Biochemist: The thiol:disulfide interchange protein TlpA from Rhodobacterales presents loops that mix greasy side chains with exposed backbone. How can a minibinder cover the former while satisfying the latter's hydrogen bonds?

The target is: MRKLLSALVYTSLMLGAIVRPALAAPEGIEDLLTREMRKLQVLDAPKALDTSLEWVDVDGSAVSLDDYAGKWVVLNFWAVWCAPCREEMPTLAALQQDRAGADFAVVTLASGPNAPEKVAQFLEEEDAATLPQYRDPKSAQARAAAVFGLPVTLLVDPEGREVARLVGGADWNAPEAHAVYDAFLAEDGG

The 64-residue starting binder is: SEYTEEQLEFIYRNLENMLEYMGHISEYILKQIEEGNYELAEELMEELVMRPQDFPDYIEENFQ

Modelled complex:
Amino acid sequence: MRKLLSALVYTSLMLGAIVRPALAAPEGIEDLLTREMRKLQVLDAPKALDTSLEWVDVDGSAVSLDDYAGKWVVLNFWAVWCAPCREEMPTLAALQQDRAGADFAVVTLASGPNAPEKVAQFLEEEDAATLPQYRDPKSAQARAAAVFGLPVTLLVDPEGREVARLVGGADWNAPEAHAVYDAFLAEDGG
Amino acid sequence: SEYTEEQLEFIYRNLENMLEYMGHISEYILKQIEEGNYELAEELMEELVMRPQDFPDYIEENFQ
């Protein structure tokens, strides 16, 4: 009986520790959702992603969200046949150049049966060849993340949790986009 | 039950995005068929069907 009570208490504490309540988005975030960020949907609480799903780098190496643990990630789902993806891609490359570093990454994931040479051509044509040539031929990460069309972009915290998403295209390097990133990074404490 | 305004906005944004995406992938499928890339066209048709298939289940599971 004592071991059963200890197991129940320990299990409850572990569940409480695993389930981190996030009572609110960054204070004042609603005032930042203007112009290019107007359609950004901020979640009431962070939602865990499947960070173990593997996709493929240009050289065939396996990559996952686990490789980005500890960083904020702008996770973009796109495809070579997606016209609005083409329109926004230069802004994702510009964001990478302006902000990517030890605590922030831009991850663009070609979803569905994208031929590797078409991915490379697309990125070069959009002056975005500095972005990774990641491919997920089965759309596994997009499907696990409840992404129903393209483009969709997620803001992912250092623990691999979605905090916001935008369905459709945007200028990801706009001043209002940077204000959103600043607000999330400030709440995290860096 | 009835959907809230926030739930309706979610449905609207995703349906609009899905319809636009379906148009683009369908156009690309037709291009692949014209070029003789039949295996790729079949993979793209699978992707086309699988994408909208998930949406109704998501709504049922999450919109109570």

Structural biologist: Every structure and binding outcome here is computed, not measured. Initially, the binder's first helix lies along target Trp81, Gly149 and Leu150, its second meets target Pro113 and Arg143, and both touch target Phe148.

Biochemist: Each step modifies the best binder so far, the parent sequence. Up, down or flat: where do histidine 24 to aspartate and isoleucine 25 to leucine send binding?

Structural biologist: Up, in the prediction, and both carry forward. In the first helix, His24 rests against target Ala83 and Pro84, whereas Asp24 hydrogen-bonds to the Ala83 backbone. Binder Leu25 stays on target Trp81. Either substitution could be responsible.

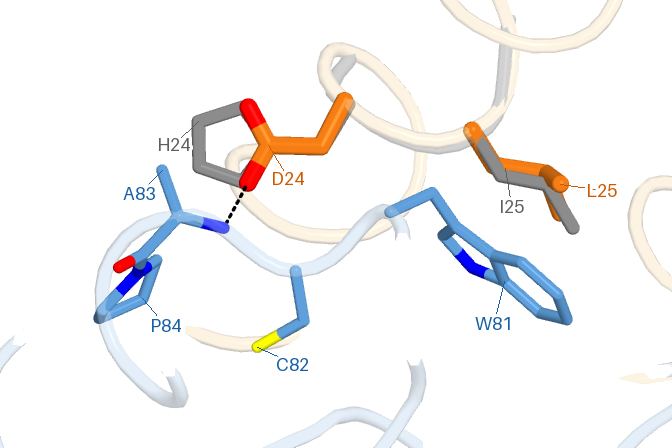
Histidine 24 to aspartate and isoleucine 25 to leucine near target Trp81 and Ala83, with old side chains gray, new ones orange and target residues blue. The close-ups each come from a single predicted structure, whose polar contacts are dashed; the description keeps to bonds found in a majority of the models.

Biochemist: True or false: asparagine 14 to valine, methionine 18 to tyrosine, aspartate 24 to tryptophan and methionine 50 to glutamine boost affinity.

Structural biologist: False; predicted affinity falls. Binder Val14 shifts from target Phe148 to Val167, while Trp24 covers target Trp81, Ala83 and Pro84 without the backbone bond. Extra packing apparently does not compensate.

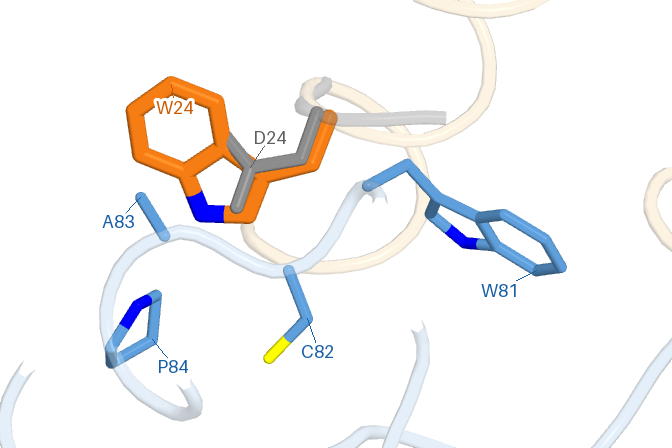
Aspartate 24 to tryptophan beside target Trp81, Ala83 and Pro84.

Biochemist: After tyrosine 21 to serine and tyrosine 58 to methionine, how does the binder compare with the parent sequence?

Structural biologist: It is predicted to bind worse. Binder Ser21 trades a hydrogen bond to target Trp81 for one to the Leu150 backbone. On the second helix, Met58 keeps target Phe148 but loses Ala146.

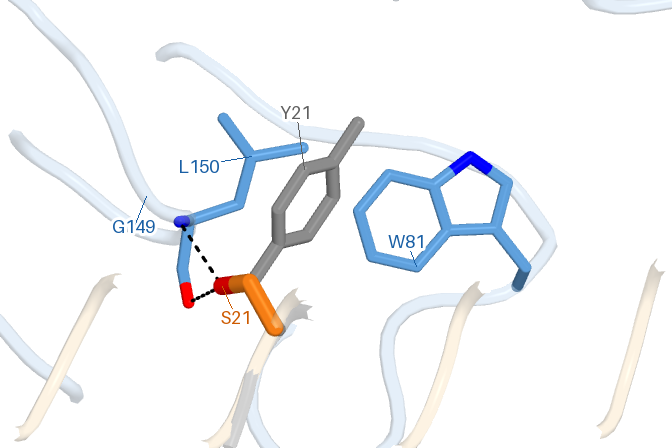
Tyrosine 21 to serine beside target Trp81, Gly149 and Leu150.

Biochemist: What is your estimate for phenylalanine 10 to isoleucine, asparagine 17 to methionine, glutamate 47 to aspartate and phenylalanine 55 to methionine?

Structural biologist: They greatly weaken modelled binding. Binder Met17 lacks the amide that bonds to target Leu150's backbone, and Met55 replaces an aromatic partner of target Phe148. Either loss may matter.

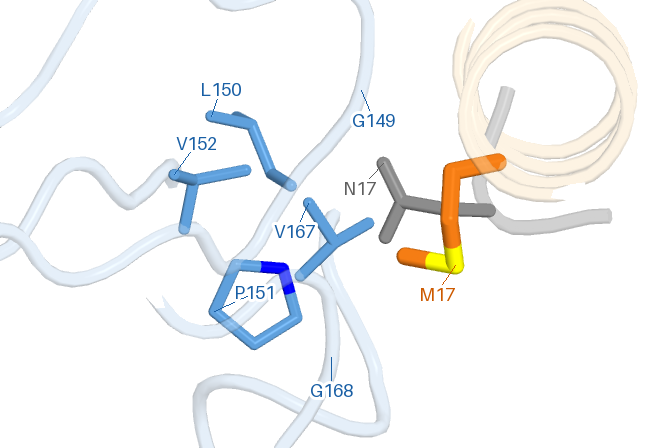
Asparagine 17 to methionine near target Gly149, Leu150 and Val167.

Biochemist: Would you expect phenylalanine 10 to isoleucine, asparagine 14 to aspartate, tyrosine 21 to serine and glutamate 47 to aspartate to help engagement?

Structural biologist: Yes, they are expected to help, and this becomes the parent sequence. Binder positions 10 and 14 leave target Phe148, Ser21 bonds to target Leu150's backbone, and Asp47 touches target Pro113 instead of bonding to Ser139. Binder Arg13 and Arg51 gain hydrogen bonds to target Gln41 and the Phe148 backbone, respectively. Three of these substitutions also appear in losing steps, so context seems important.

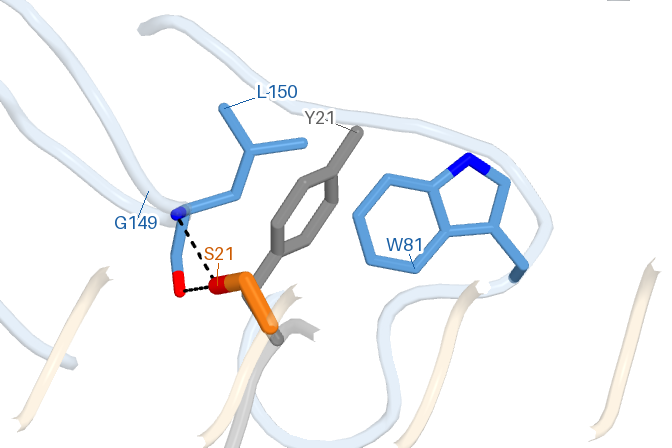
Tyrosine 21 to serine among target Trp81, Gly149 and Leu150.

Biochemist: Up, down or flat for methionine 18 to leucine with phenylalanine 63 to leucine?

Structural biologist: Flat, as computed, so neither is kept. Binder Leu18 preserves hydrophobic contact with target Phe148, and loop position 63 has no stable target contact either way. Binder Asn17 loses its bond to target Gly149 without evident cost.

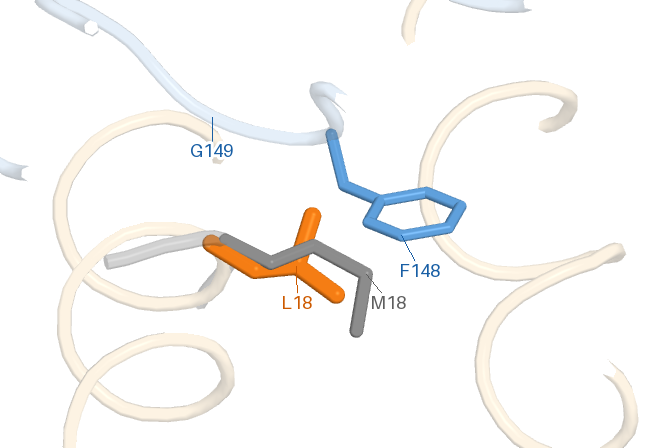
Methionine 18 to leucine beside target Phe148 and Gly149.

Biochemist: True or false: affinity rises with leucine 30 to methionine, leucine 40 to methionine, glutamate 43 to alanine and phenylalanine 55 to tyrosine.

Structural biologist: False; predicted affinity drops sharply. Binder Met40 and Ala43 touch target Pro113, but Tyr55 loses target Phe148, perhaps because its hydroxyl suits that greasy patch poorly. Binder Asn17 also loses its bond to target Leu150.

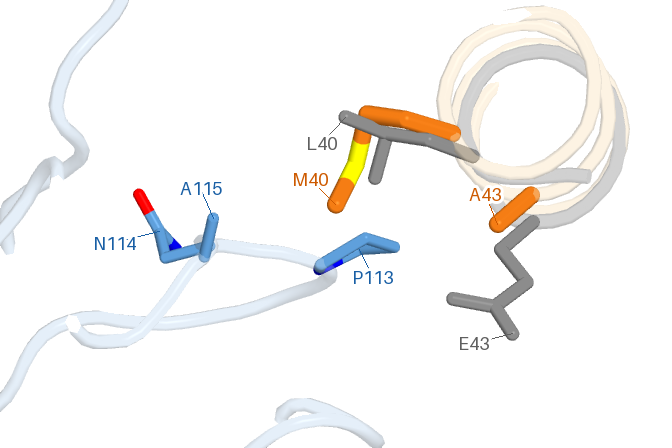
Leucine 40 to methionine and glutamate 43 to alanine near target Pro113 and Ala115.

Biochemist: How does a binder with aspartate 14 to tryptophan and aspartate 47 to tyrosine compare?

Structural biologist: Its predicted binding is far worse. Binder Trp14 reaches target Gln41, Arg165 and Val167, and Tyr47 spreads over target Gly112, Pro113 and Ser139. The rings may displace neighbours: binder Arg13 loses its Gln41 bond, and Arg51 leaves target Trp81.

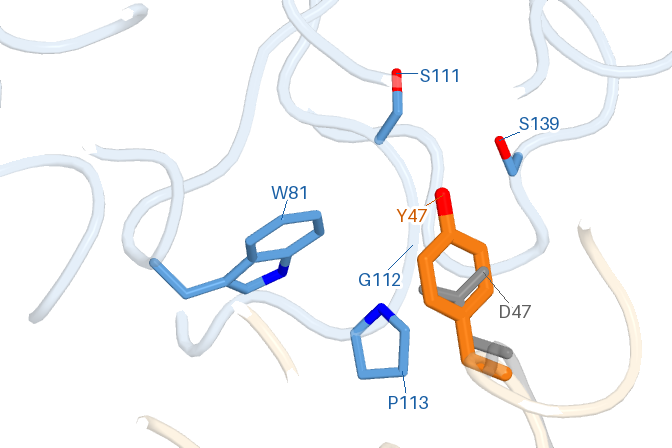
Aspartate 47 to tyrosine near target Gly112, Pro113 and Ser139.

Biochemist: Do asparagine 17 to serine, methionine 18 to serine, leucine 44 to glycine and arginine 51 to glutamine strengthen, weaken or preserve binding?

Structural biologist: They weaken it severely, by this prediction. Binder Ser17 only grazes target Gly149 and Leu150, Gly44 scarcely reaches target Pro113, and Gln51 loses target Trp81. These residues seem too small, and glycine may also loosen the helix.

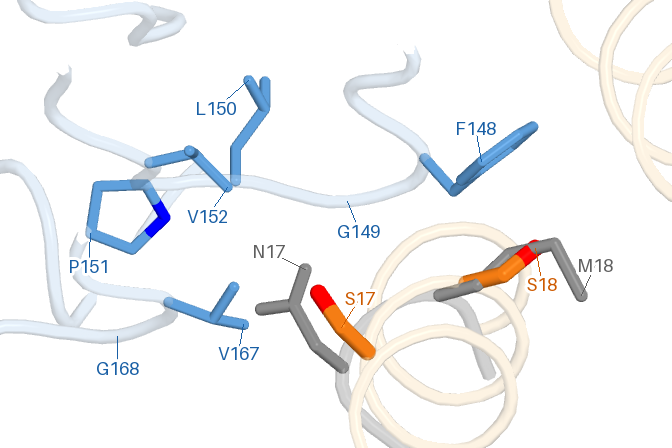
Asparagine 17 to serine and methionine 18 to serine near target Phe148, Gly149 and Leu150.

Biochemist: Should aspartate 14 to phenylalanine, serine 21 to tryptophan, aspartate 24 to leucine and glutamate 43 to tyrosine help?

Structural biologist: No, they are expected to hinder engagement greatly. No reliable arrangement of the complex emerges, so contacts cannot explain it. Crowding where binder Ser21 meets the target backbone is one possibility.

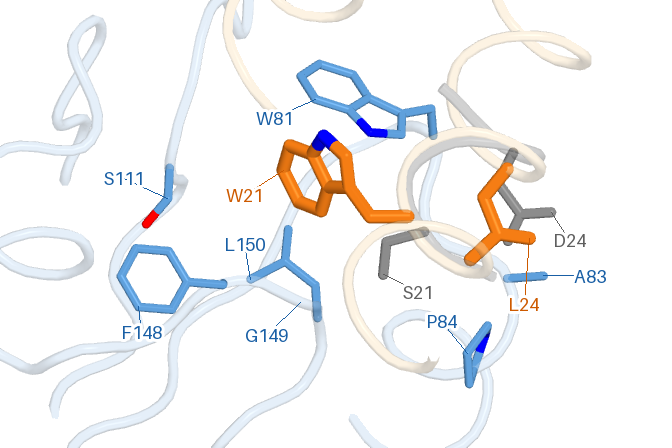
Serine 21 to tryptophan and aspartate 24 to leucine with target Trp81, Ala83 and Leu150.

Biochemist: Up, down or flat with asparagine 17 to phenylalanine, methionine 18 to leucine, leucine 25 to tyrosine and methionine 50 to lysine?

Structural biologist: Far down, as modelled. Binder Phe17 covers target Gly149 through Pro151 but cannot make asparagine's backbone bonds. Binder Lys50 withdraws from target Arg143, plausibly through charge repulsion.

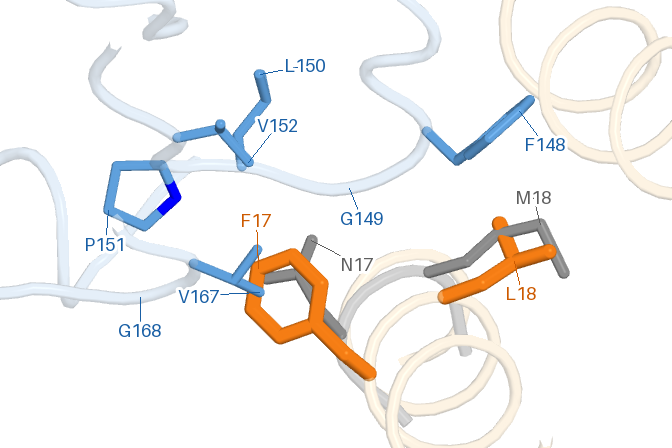
Asparagine 17 to phenylalanine and methionine 18 to leucine near target Phe148 through Pro151.

Biochemist: True or false: arginine 13 to glutamine, leucine 25 to methionine, leucine 44 to tyrosine and tyrosine 58 to valine improve affinity.

Structural biologist: False; computed affinity falls steeply. Binder Tyr44 adds a bond to target Pro113's backbone, but Gln13 loses target Val167, and binder Asn17 loses its bond to target Leu150. A local gain may disturb the fit elsewhere.

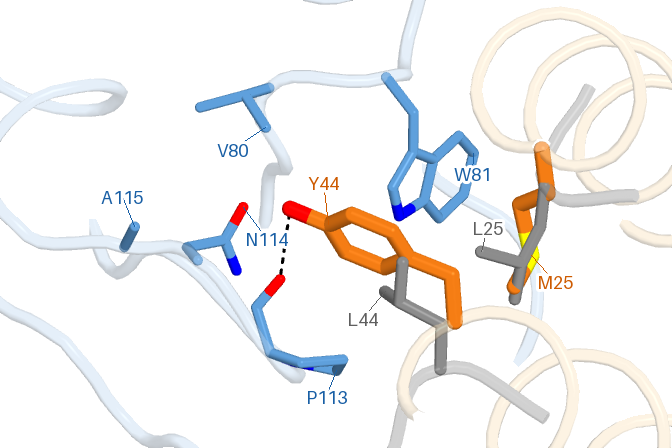
Leucine 44 to tyrosine and leucine 25 to methionine near target Trp81 and Pro113.

Biochemist: Following glutamate 16 to aspartate, methionine 18 to leucine, serine 21 to methionine and glutamate 27 to lysine, how does binding compare?

Structural biologist: It is predicted to be much worse, with no trustworthy placement to interpret. In the parent sequence, positions 16 and 27 lack lasting target contacts, and Leu18 is tolerated earlier, so suspicion falls tentatively on Met21.

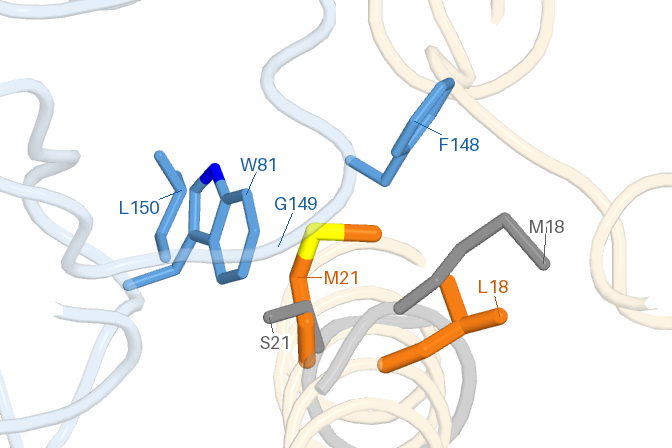
Serine 21 to methionine and methionine 18 to leucine with target Trp81, Phe148 and Leu150.

Biochemist: Your best estimate for asparagine 17 to glutamine with arginine 51 to lysine?

Structural biologist: Much weaker predicted binding, and the complex is too uncertain to read. Both original binder residues bond to target backbone, so exact reach and shape may matter even when polarity and charge are conserved.

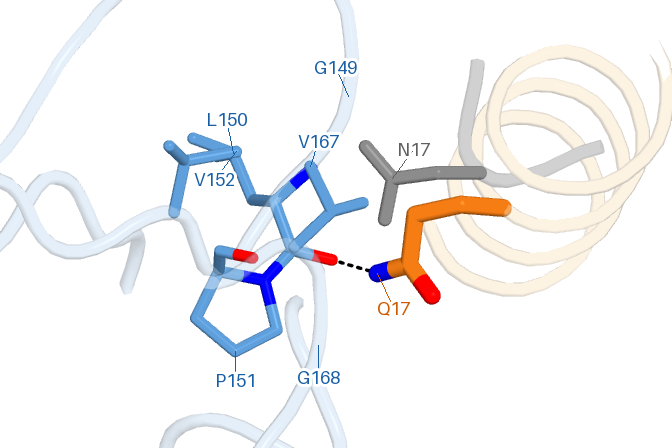
Asparagine 17 to glutamine with target Gly149, Leu150 and Val167.

Biochemist: Would tyrosine 12 to glutamate, aspartate 14 to asparagine, serine 21 to aspartate and leucine 25 to lysine help?

Structural biologist: No, modelled engagement suffers badly. Binder Asp21 bonds to target Trp81 instead of Leu150, and binder Asn17 loses its Leu150 bond too. Binder Lys25 brings charge against Trp81, probably a poorer match than leucine.

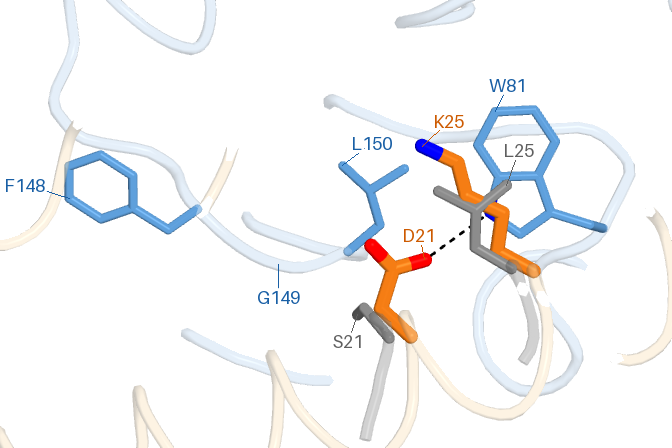
Serine 21 to aspartate and leucine 25 to lysine near target Trp81 and Leu150.

Biochemist: Up, down or flat for isoleucine 10 to phenylalanine, methionine 18 to proline, serine 21 to methionine and aspartate 47 to glutamate?

Structural biologist: Sharply down, in the prediction. Binder Glu47 regains the bond to target Ser139, but Met21 gives up serine's bond to target Leu150, and Pro18 probably strains the first helix.

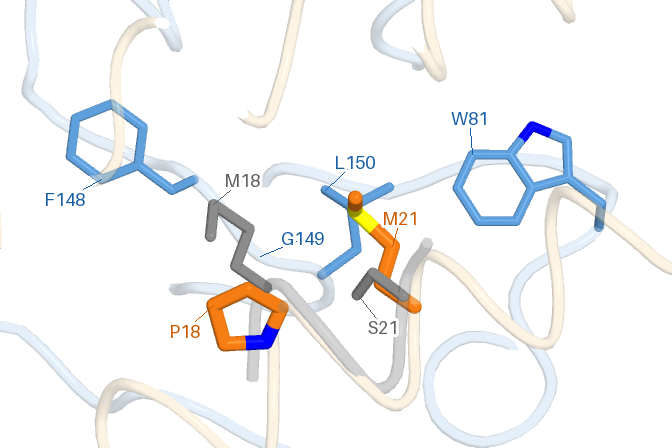
Serine 21 to methionine and methionine 18 to proline near target Trp81, Phe148 and Leu150.

Biochemist: Which design comes out best overall?

Structural biologist: The one from the fifth step, predicted to bind better than the start through a confidently modelled interface. It carries Ile10, Asp14, Ser21, Asp24, Leu25 and Asp47.

Its sequence is: SEYTEEQLEIIYRDLENMLESMGDLSEYILKQIEEGNYELAEELMEDLVMRPQDFPDYIEENFQ

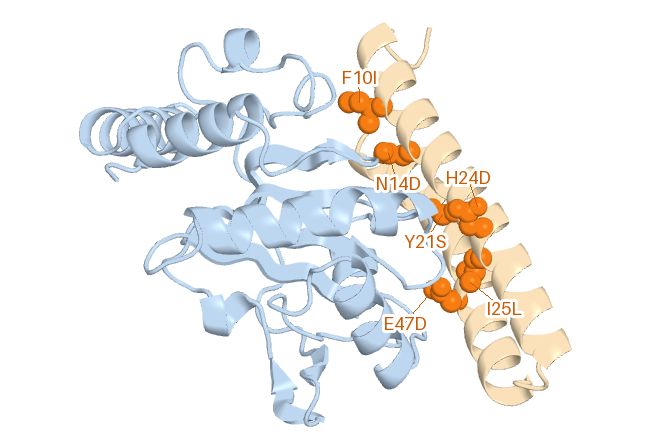
The final complex, target pale blue and binder pale orange, with side chains that differ from the start as orange spheres.

Biochemist: What does this target want from a binder?

Structural biologist: Substitutions always come grouped here, so individual roles are inferred. The predictions favor compact polar side chains, binder Asn17 and Ser21, against the target's Gly149 and Leu150 backbone, supported by hydrogen bonds from binder Arg13 and Arg51. Around them, they favor hydrophobic cover: binder Met18 or Leu18, Phe55 and Tyr58 on target Phe148, binder Leu25 and Tyr28 on target Trp81, and binder Leu44 on target Pro113. Binder Asp54 supplies a salt bridge to target Arg143.

They disfavor combinations that replace binder Asn17 or Phe55, enlarge Ser21 in the final setting, put proline or glycine into the helices, or add bulky rings at the expense of existing hydrogen bonds.